Engineer: What surface does this 70-residue minibinder cover on its target, a phospholipase C/D domain-containing protein from Coriobacteriaceae?

Target: MPSWNIHIAQTQEVLARNCSLTRAVHDQNAFLFGNVVPDIRVGYMVPGIADPIPYRITHFAKPEPIPKPREDEFWHTFVAPVLHGADGSRVAALSIEDERERINRIHYPVRYENEPALIQDPQEVAAANSTAETDIEASRVDLTLGTWAHLLADNIWNTRVNEYLEAHGGRPSDSFRIKKQSDFDWFGRSRPLRLIPVASVRLIGAAARFAQYPIDRDLVIATVGVAHETVRVNEGTDQHPPYQLLTDEFFAQTFAEVVKQTISLFEERA

Starting binder: SYNLLKDDNLSEDELREIFKELKKILEKFYEKPKKGGGFSGFDREESRDYLDVAKQAFFLFTRLFPYSDQ

Modelled complex:
Amino acid sequence: MPSWNIHIAQTQEVLARNCSLTRAVHDQNAFLFGNVVPDIRVGYMVPGIADPIPYRITHFAKPEPIPKPREDEFWHTFVAPVLHGADGSRVAALSIEDERERINRIHYPVRYENEPALIQDPQEVAAANSTAETDIEASRVDLTLGTWAHLLADNIWNTRVNEYLEAHGGRPSDSFRIKKQSDFDWFGRSRPLRLIPVASVRLIGAAARFAQYPIDRDLVIATVGVAHETVRVNEGTDQHPPYQLLTDEFFAQTFAEVVKQTISLFEERA
Amino acid sequence: SYNLLKDDNLSEDELREIFKELKKILEKFYEKPKKGGGFSGFDREESRDYLDVAKQAFFLFTRLFPYSDQ
């Protein structure tokens, strides 16, 4: 199961493409934030969750040895009804590649709350803090698209893991699950990460409109904090132990498939 | 510190005890005064420890409580 570093890396690759999806996304910050939303209420990834929502609900997954999200049901339930609803001003995703040293020195301690100070361009700050109805609604759509992209990614990853097991004569076991997650962790840590979400006024407003379950201001801030630390500690190099179960080819092929399918399914369904 | 998750012979009861211990560890990380998810004052090693524990707890949670009410 891919962790947040893999999801962020996939979002970086999608947003770098010149395609119908990236032209449709007005608020890249909301899309990036949406890409971790399925994990924010599922127990203990984000601190302070008192009443976790079951994985099956947040991921639209059926009971399976390796669960597979019903990303198409999420699309038709939550994306399709709102997909063409708003034309908002554009917000770029914040890149920290040229600010990695600042991130490494500062643990975003008291600055996550409504933290547009990480955005240096005043016009981009104004867009990130917009309260205009058309801007908030466009950002809510983009957040929901990011959420769909997470579910699609999990669907593809878990499908390819199941196929790999069958091709190698295996069935899921505790040892398999542990080795698989260790391999996924090393692959994710090798991804160069540069995009971080910002807990802006506009993002908080968009998250409050998420249709599936409540995402309040404190949850947005806590989630942004976890995403910042994920990016801050990620090494971004291919220096890792040999994989225990999977292969470099498996990861490269499946990662590329996730990026390709995210783009092509949007073109088909939009 | 989490090598017990690599043992194929762990019973469901042992996994529930491991999950309970991971939860205690996460709660101690949360005790520090903070905004933005409890990372105020963490160095990189502390942040990695939190993220590793949180990931393992999430993984065990999905295994132990996959679809409980069904």

Analyst: It covers a largely hydrophobic loop and neighbouring helices that mix charged and nonpolar side chains. Every structure and binding effect described here is computed rather than measured. Each design is compared with the parent sequence, meaning the best so far.

Engineer: Arg48, in the binder's second helix, rests against target Val233 and hydrogen-bonds to its backbone. Would Arg48Phe be preferred over the parent sequence?

Analyst: No, the parent is predicted to bind far better. The variant has no reliable pose. Phenylalanine offers packing surface but no hydrogen-bond donor, so the missing bond is a plausible cause.

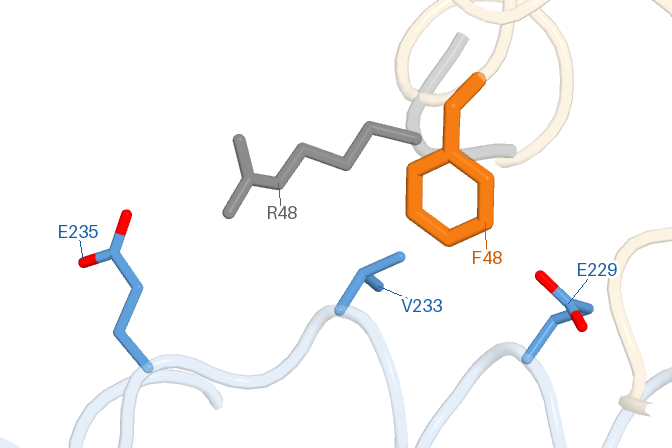
Arg48Phe laid onto the parent's pose, with the old side chain gray, the new one orange, and target Glu229, Val233 and Glu235 blue. The close-ups each come from a single predicted structure, whose polar contacts are dashed; the text goes by what most predictions agree on, which may be fewer bonds.

Engineer: Binder Tyr30 lies against target Pro47, Tyr50 hydrogen-bonds to the backbone of target Met45, and Ala54 touches that methionine. Do Tyr30Leu, Tyr50Met and Ala54Trp make a better binder?

Analyst: No, a far worse one in the predictions, with no dependable placement. Methionine lacks tyrosine's hydroxyl, and tryptophan may not fit where alanine sits, but the effects cannot be separated.

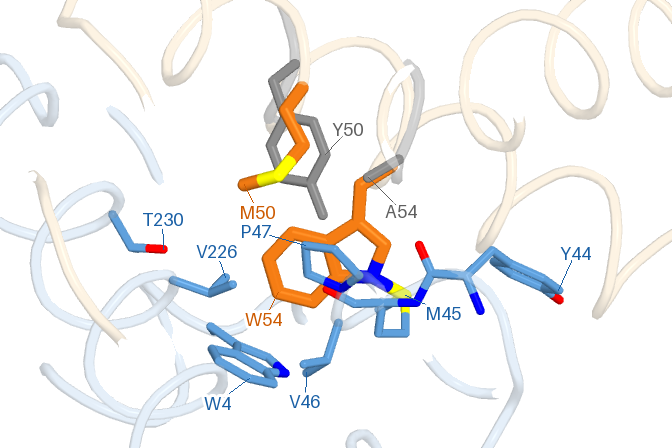
Ala54Trp and Tyr50Met near target Tyr44, Met45, Val46 and Pro47.

Engineer: Binder Asp7 grazes target Ile178, and Phe42 brushes target His107 and Arg232. Do Asp7Lys and Phe42Val, together with Tyr50Phe, enhance binding?

Analyst: No, they sharply reduce predicted binding and leave the pose uncertain. Phe50 keeps the ring but cannot donate the bond to target Met45. That may matter, though either loop replacement could also be responsible.

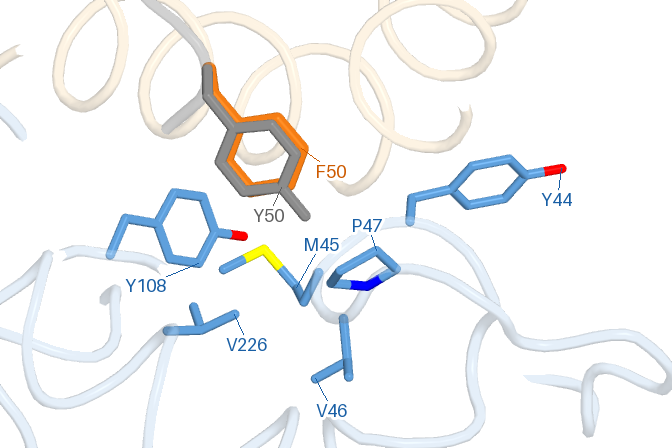
Tyr50Phe beside target Tyr44, Met45, Val46 and Pro47.

Engineer: Arg44, in the binder's second helix, touches target Arg232 and hydrogen-bonds to its backbone, bringing positive charges close. Would Arg44Asp give a stronger or weaker binder?

Analyst: Much weaker, as modelled, and no clear pose emerges. An opposite charge looks attractive, but aspartate is short and cannot donate that hydrogen bond. Reach and bonding probably outweigh the repulsion.

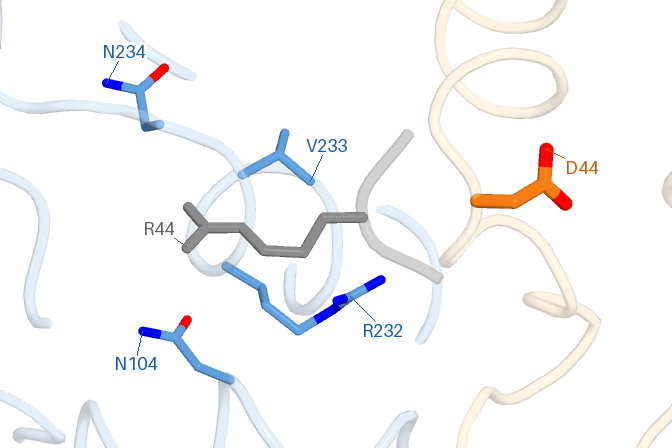
Arg44Asp laid onto the parent's pose, near target Arg232, Val233 and Asn234.

Engineer: Rate Tyr30Ile, Ser40Trp and Arg48Leu together: helps, hurts, or neutral? Binder Tyr30 and Arg48 meet target Pro47 and Val233 respectively, while the binder's loop residue Ser40 has no regular partner.

Analyst: Hurts predicted binding badly. The new contacts cannot be trusted. Leucine, like phenylalanine, gives up Arg48's hydrogen bond, which could contribute, but nothing isolates it here.

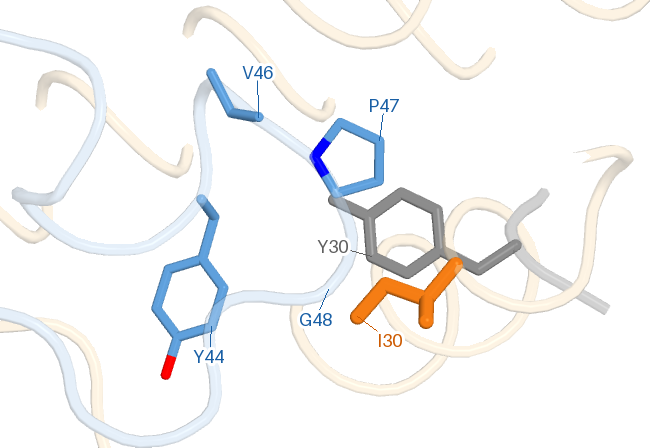
Tyr30Ile laid onto the parent's pose, near target Val46, Pro47 and Gly48.

Engineer: Back to binder Asp7, on a loop at the fringe of target Ile178. Would Asp7Val alone be preferred over the parent sequence?

Analyst: No, the parent is expected to bind far better, and the variant lacks a convincing pose. So faint a contact does not explain the loss. Aspartate might support the loop's shape.

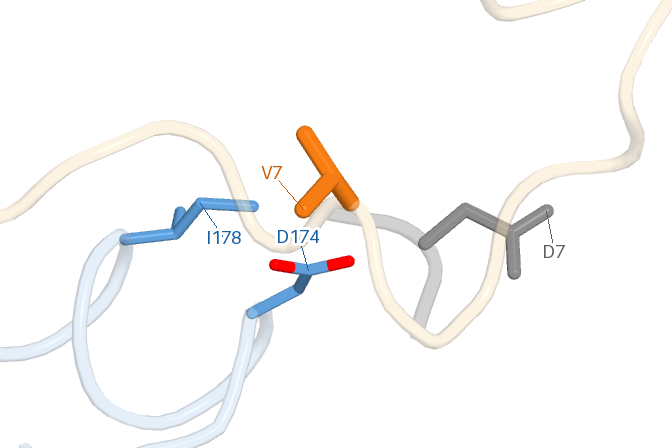
Asp7Val laid onto the parent's pose, near target Asp174 and Ile178.

Engineer: Binder Asp43, just before the second helix, makes only glancing contact with target Arg232. Does Asp43Thr make this a better binder?

Analyst: Yes, a far better one by prediction, and it becomes the parent sequence. Threonine still only brushes target Arg232, but the pose shifts. Binder Asp8 gains a salt bridge to target Lys179, the backbone of binder Phe42 hydrogen-bonds to target Arg232, and binder Arg44's charge no longer crowds that arginine. The benefit therefore seems indirect.

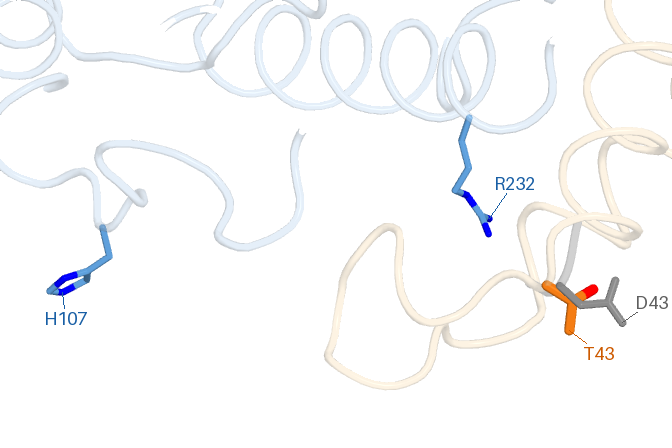
Asp43Thr beside target His107 and Arg232.

Engineer: Tyr67, in the binder's tail, leans on target Pro63. Does Tyr67Met enhance binding?

Analyst: No, predicted binding is essentially unaltered, so tyrosine stays. Methionine covers the same proline, suggesting that this contact needs no aromatic ring.

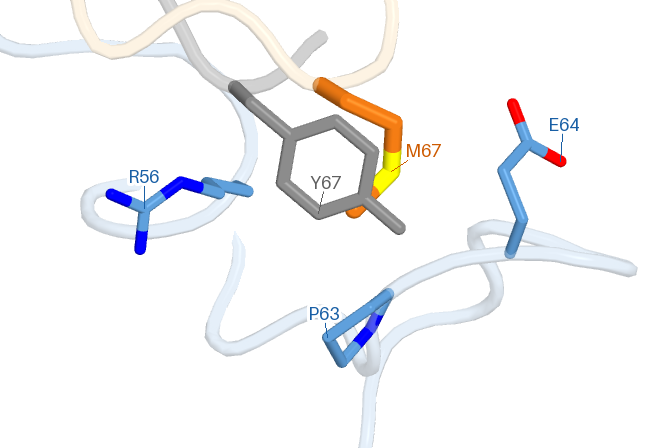
Tyr67Met near target Arg56, Pro63 and Glu64.

Engineer: Next along the tail, Ser68 just reaches target Pro54. With Ser68Asp, would you call the binder stronger or weaker?

Analyst: Neither; it is modelled as comparable and is not kept. Aspartate makes the same marginal contact, and its charge apparently finds no partner.

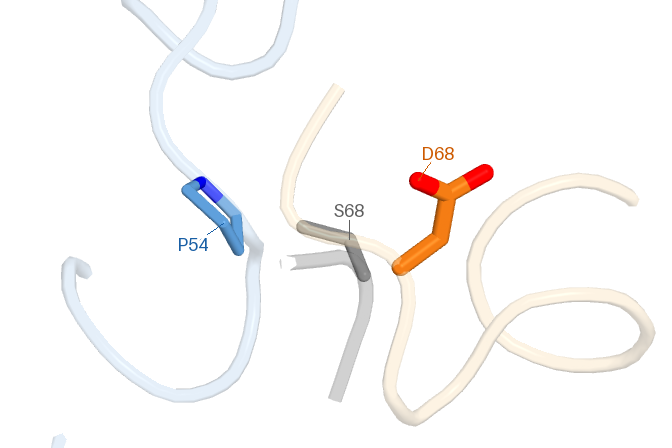
Ser68Asp beside target Pro54.

Engineer: Rate Arg48Tyr, at the binder arginine that touches and hydrogen-bonds to target Val233: helps, hurts, or neutral?

Analyst: Hurts, with a large predicted loss and no settled pose. Tyrosine can donate a hydrogen bond, yet fares poorly like phenylalanine. Arginine's flexible reach or positive charge probably matters too.

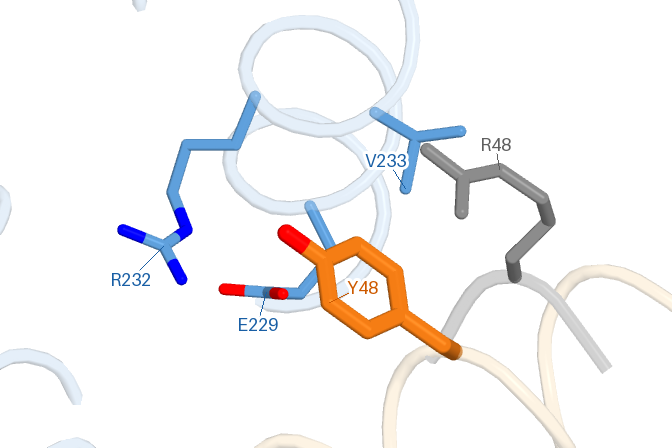
Arg48Tyr near target Glu229, Arg232 and Val233.

Engineer: In the binder's second helix, Phe58 nestles among target Met1, Asp39, Val42, Met45 and Tyr55, and Phe59 against target Arg177, Ile178 and Gln181. Binder Thr43 skims target Arg232. Would a design with Thr43Tyr, Phe58Ser and Phe59Tyr be preferred?

Analyst: No, the parent sequence has far better computed binding. The variant cannot be placed reliably. Small, polar serine would leave Phe58's largely hydrophobic site unfilled, a likely cause, although the other replacements may contribute.

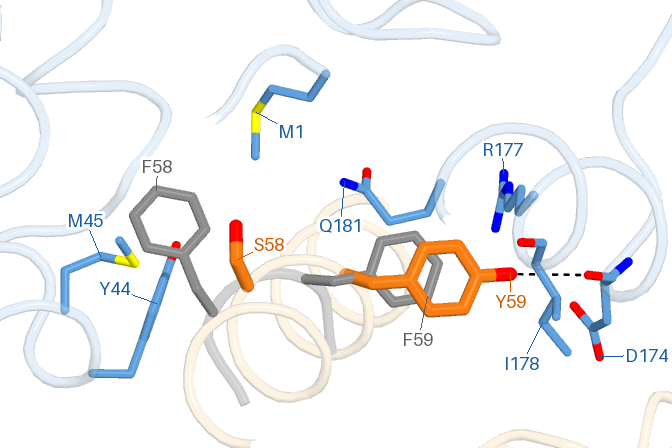
Phe58Ser and Phe59Tyr near target Met1, Met45, Arg177, Ile178 and Gln181.

Engineer: On the same helix, Ser47 hydrogen-bonds to target Glu229 and Arg232, and both it and binder Leu51 touch that glutamate. Do Ser47Trp and Leu51Met, with Phe59Ser, make a better binder?

Analyst: No, a much worse one is predicted, with its pose unresolved. Tryptophan may crowd a snug polar site, while serine would give up Phe59's broad packing surface. No single replacement can take the blame.

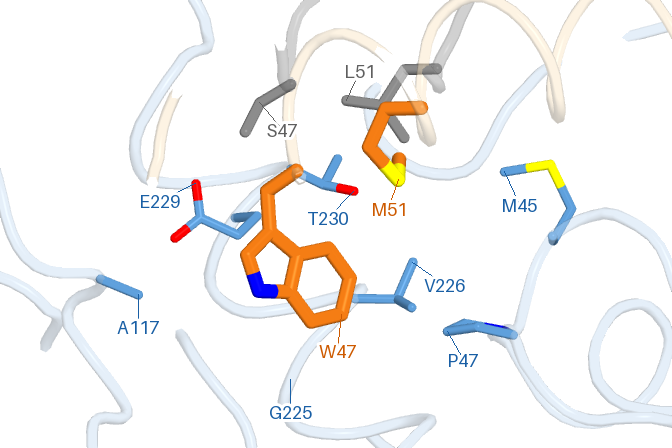
Ser47Trp and Leu51Met near target Val226, Glu229 and Thr230.

Engineer: On the binder's loops, Asp8 hydrogen-bonds to target Ser175 and pairs with target Lys179, and Asp69 rests on target Pro54. Pro33, in its first helix, has no consistent contact. Do Asp8Thr, Pro33Tyr and Asp69Tyr enhance binding?

Analyst: Yes, they enhance predicted binding, and all three enter the parent sequence. Tyr33 packs against target Pro47 and Ala222, while Tyr69 hydrogen-bonds to target Tyr44 and touches target Pro52. Thr8 loses aspartate's bonds and merely grazes target Ser175.

Elsewhere, binder Tyr30 and Tyr50 gain contact with target Gly48 and Pro47 respectively, binder Ala57 and Phe61 leave target Tyr44, and binder Arg48 nears the like-charged target Arg189. Aromatic rings suit proline surfaces, so added packing may outweigh the losses, but the credit belongs to the set.

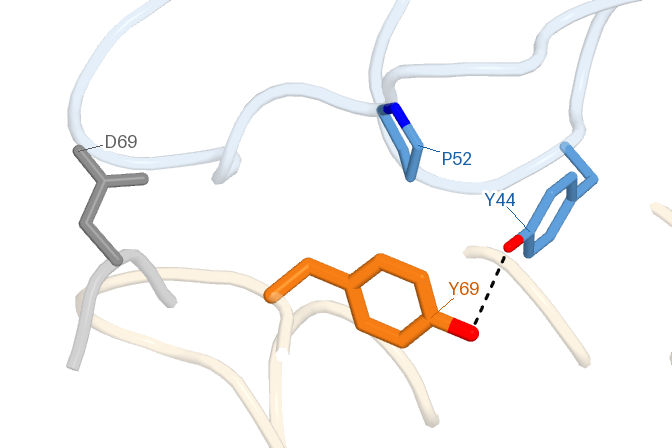
Asp69Tyr near target Tyr44 and Pro52, with the old binder laid onto the new pose.

Engineer: In the binder's first helix, Lys23 lies against target Tyr44 and Gly36 has no lasting contact. In its tail, Phe65 brushes target Pro54. Stronger or weaker with Lys23Ile, Gly36Arg and Phe65Tyr?

Analyst: Neither; predicted binding is comparable, so the parent stands. Ile23 still meets target Tyr44, suggesting that a hydrocarbon surface suffices, while Arg36 and Tyr65 find no stable partner. Binder Thr8 gains contacts with target Ser175, Ile178 and Lys179, perhaps offset by packing lost at binder Tyr50 and Phe61.

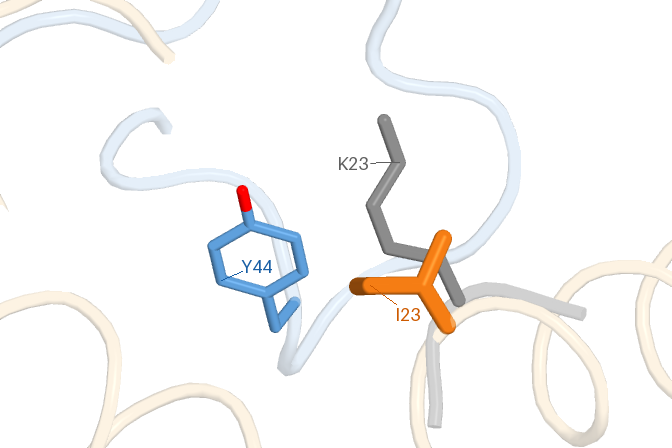
Lys23Ile beside target Tyr44.

Engineer: Asp52, in the binder's second helix, forms a salt bridge with target Arg189 but sits near target Asp185. Rate Asp52Asn: helps, hurts, or neutral?

Analyst: Neutral in the predictions, and aspartate stays. Asparagine makes no persistent contact. Removing the charge removes both an attraction and a repulsion, which plausibly cancel.

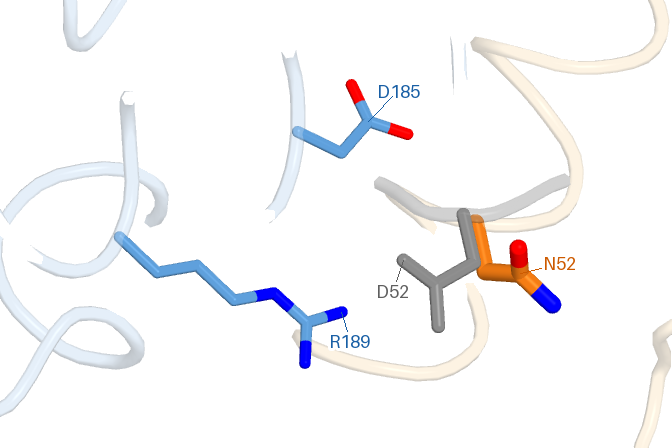
Asp52Asn near target Asp185 and Arg189.

Engineer: Binder Gly37 sits in a loop without a regular target contact. Would Gly37Trp be preferred over the parent sequence?

Analyst: No; neither is expected to bind better, so glycine stays. Tryptophan only skims target Tyr112, probably burying too little to help. Binder Thr8 again gains contacts while binder Tyr50 and Phe61 lose some.

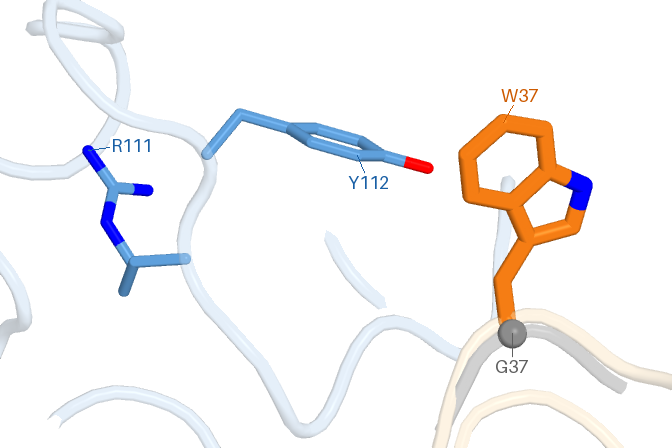
Gly37Trp near target Arg111 and Tyr112.

Engineer: Which design ranks highest overall?

Analyst: The one carrying Asp8Thr, Pro33Tyr, Asp43Thr and Asp69Tyr. It is predicted to bind far better than the start, with a confidently modelled interface.

Final binder: SYNLLKDTNLSEDELREIFKELKKILEKFYEKYKKGGGFSGFTREESRDYLDVAKQAFFLFTRLFPYSYQ

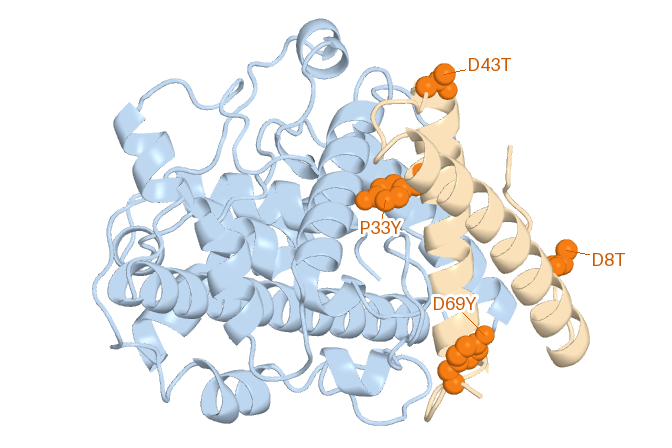
The whole final complex, with the target pale blue, the binder pale orange, and side chains that differ from the start as orange spheres.

Engineer: What does this target want from a binder?

Analyst: The predictions favor aromatic coverage of the target stretch from Val42 to Tyr55, supplied by binder Phe19, Tyr30, Tyr33, Tyr50, Phe58, Phe61 and Tyr69, with the hydroxyls of Tyr50 and Tyr69 adding hydrogen bonds. Binder Phe59 covers target Arg177 and Ile178, and binder Lys55 and Arg63 pair with target Asp185 and Asp174. These roles rest on modelled contacts and, in some cases, grouped replacements.

Single replacements give firmer guidance. The predictions favor arginine at binder positions 44 and 48, facing target Arg232 and Val233, along with threonine over aspartate at binder position 43 and aspartate over valine at 7. The replacements at binder positions 37, 52, 67 and 68 change little.

The predictions argue against an acid at binder position 44 or a ring at 48. More tentatively, they disfavor bulk in place of binder Ser47 or Ala54, removing Tyr50's hydroxyl, and shrinking Phe58 or Phe59.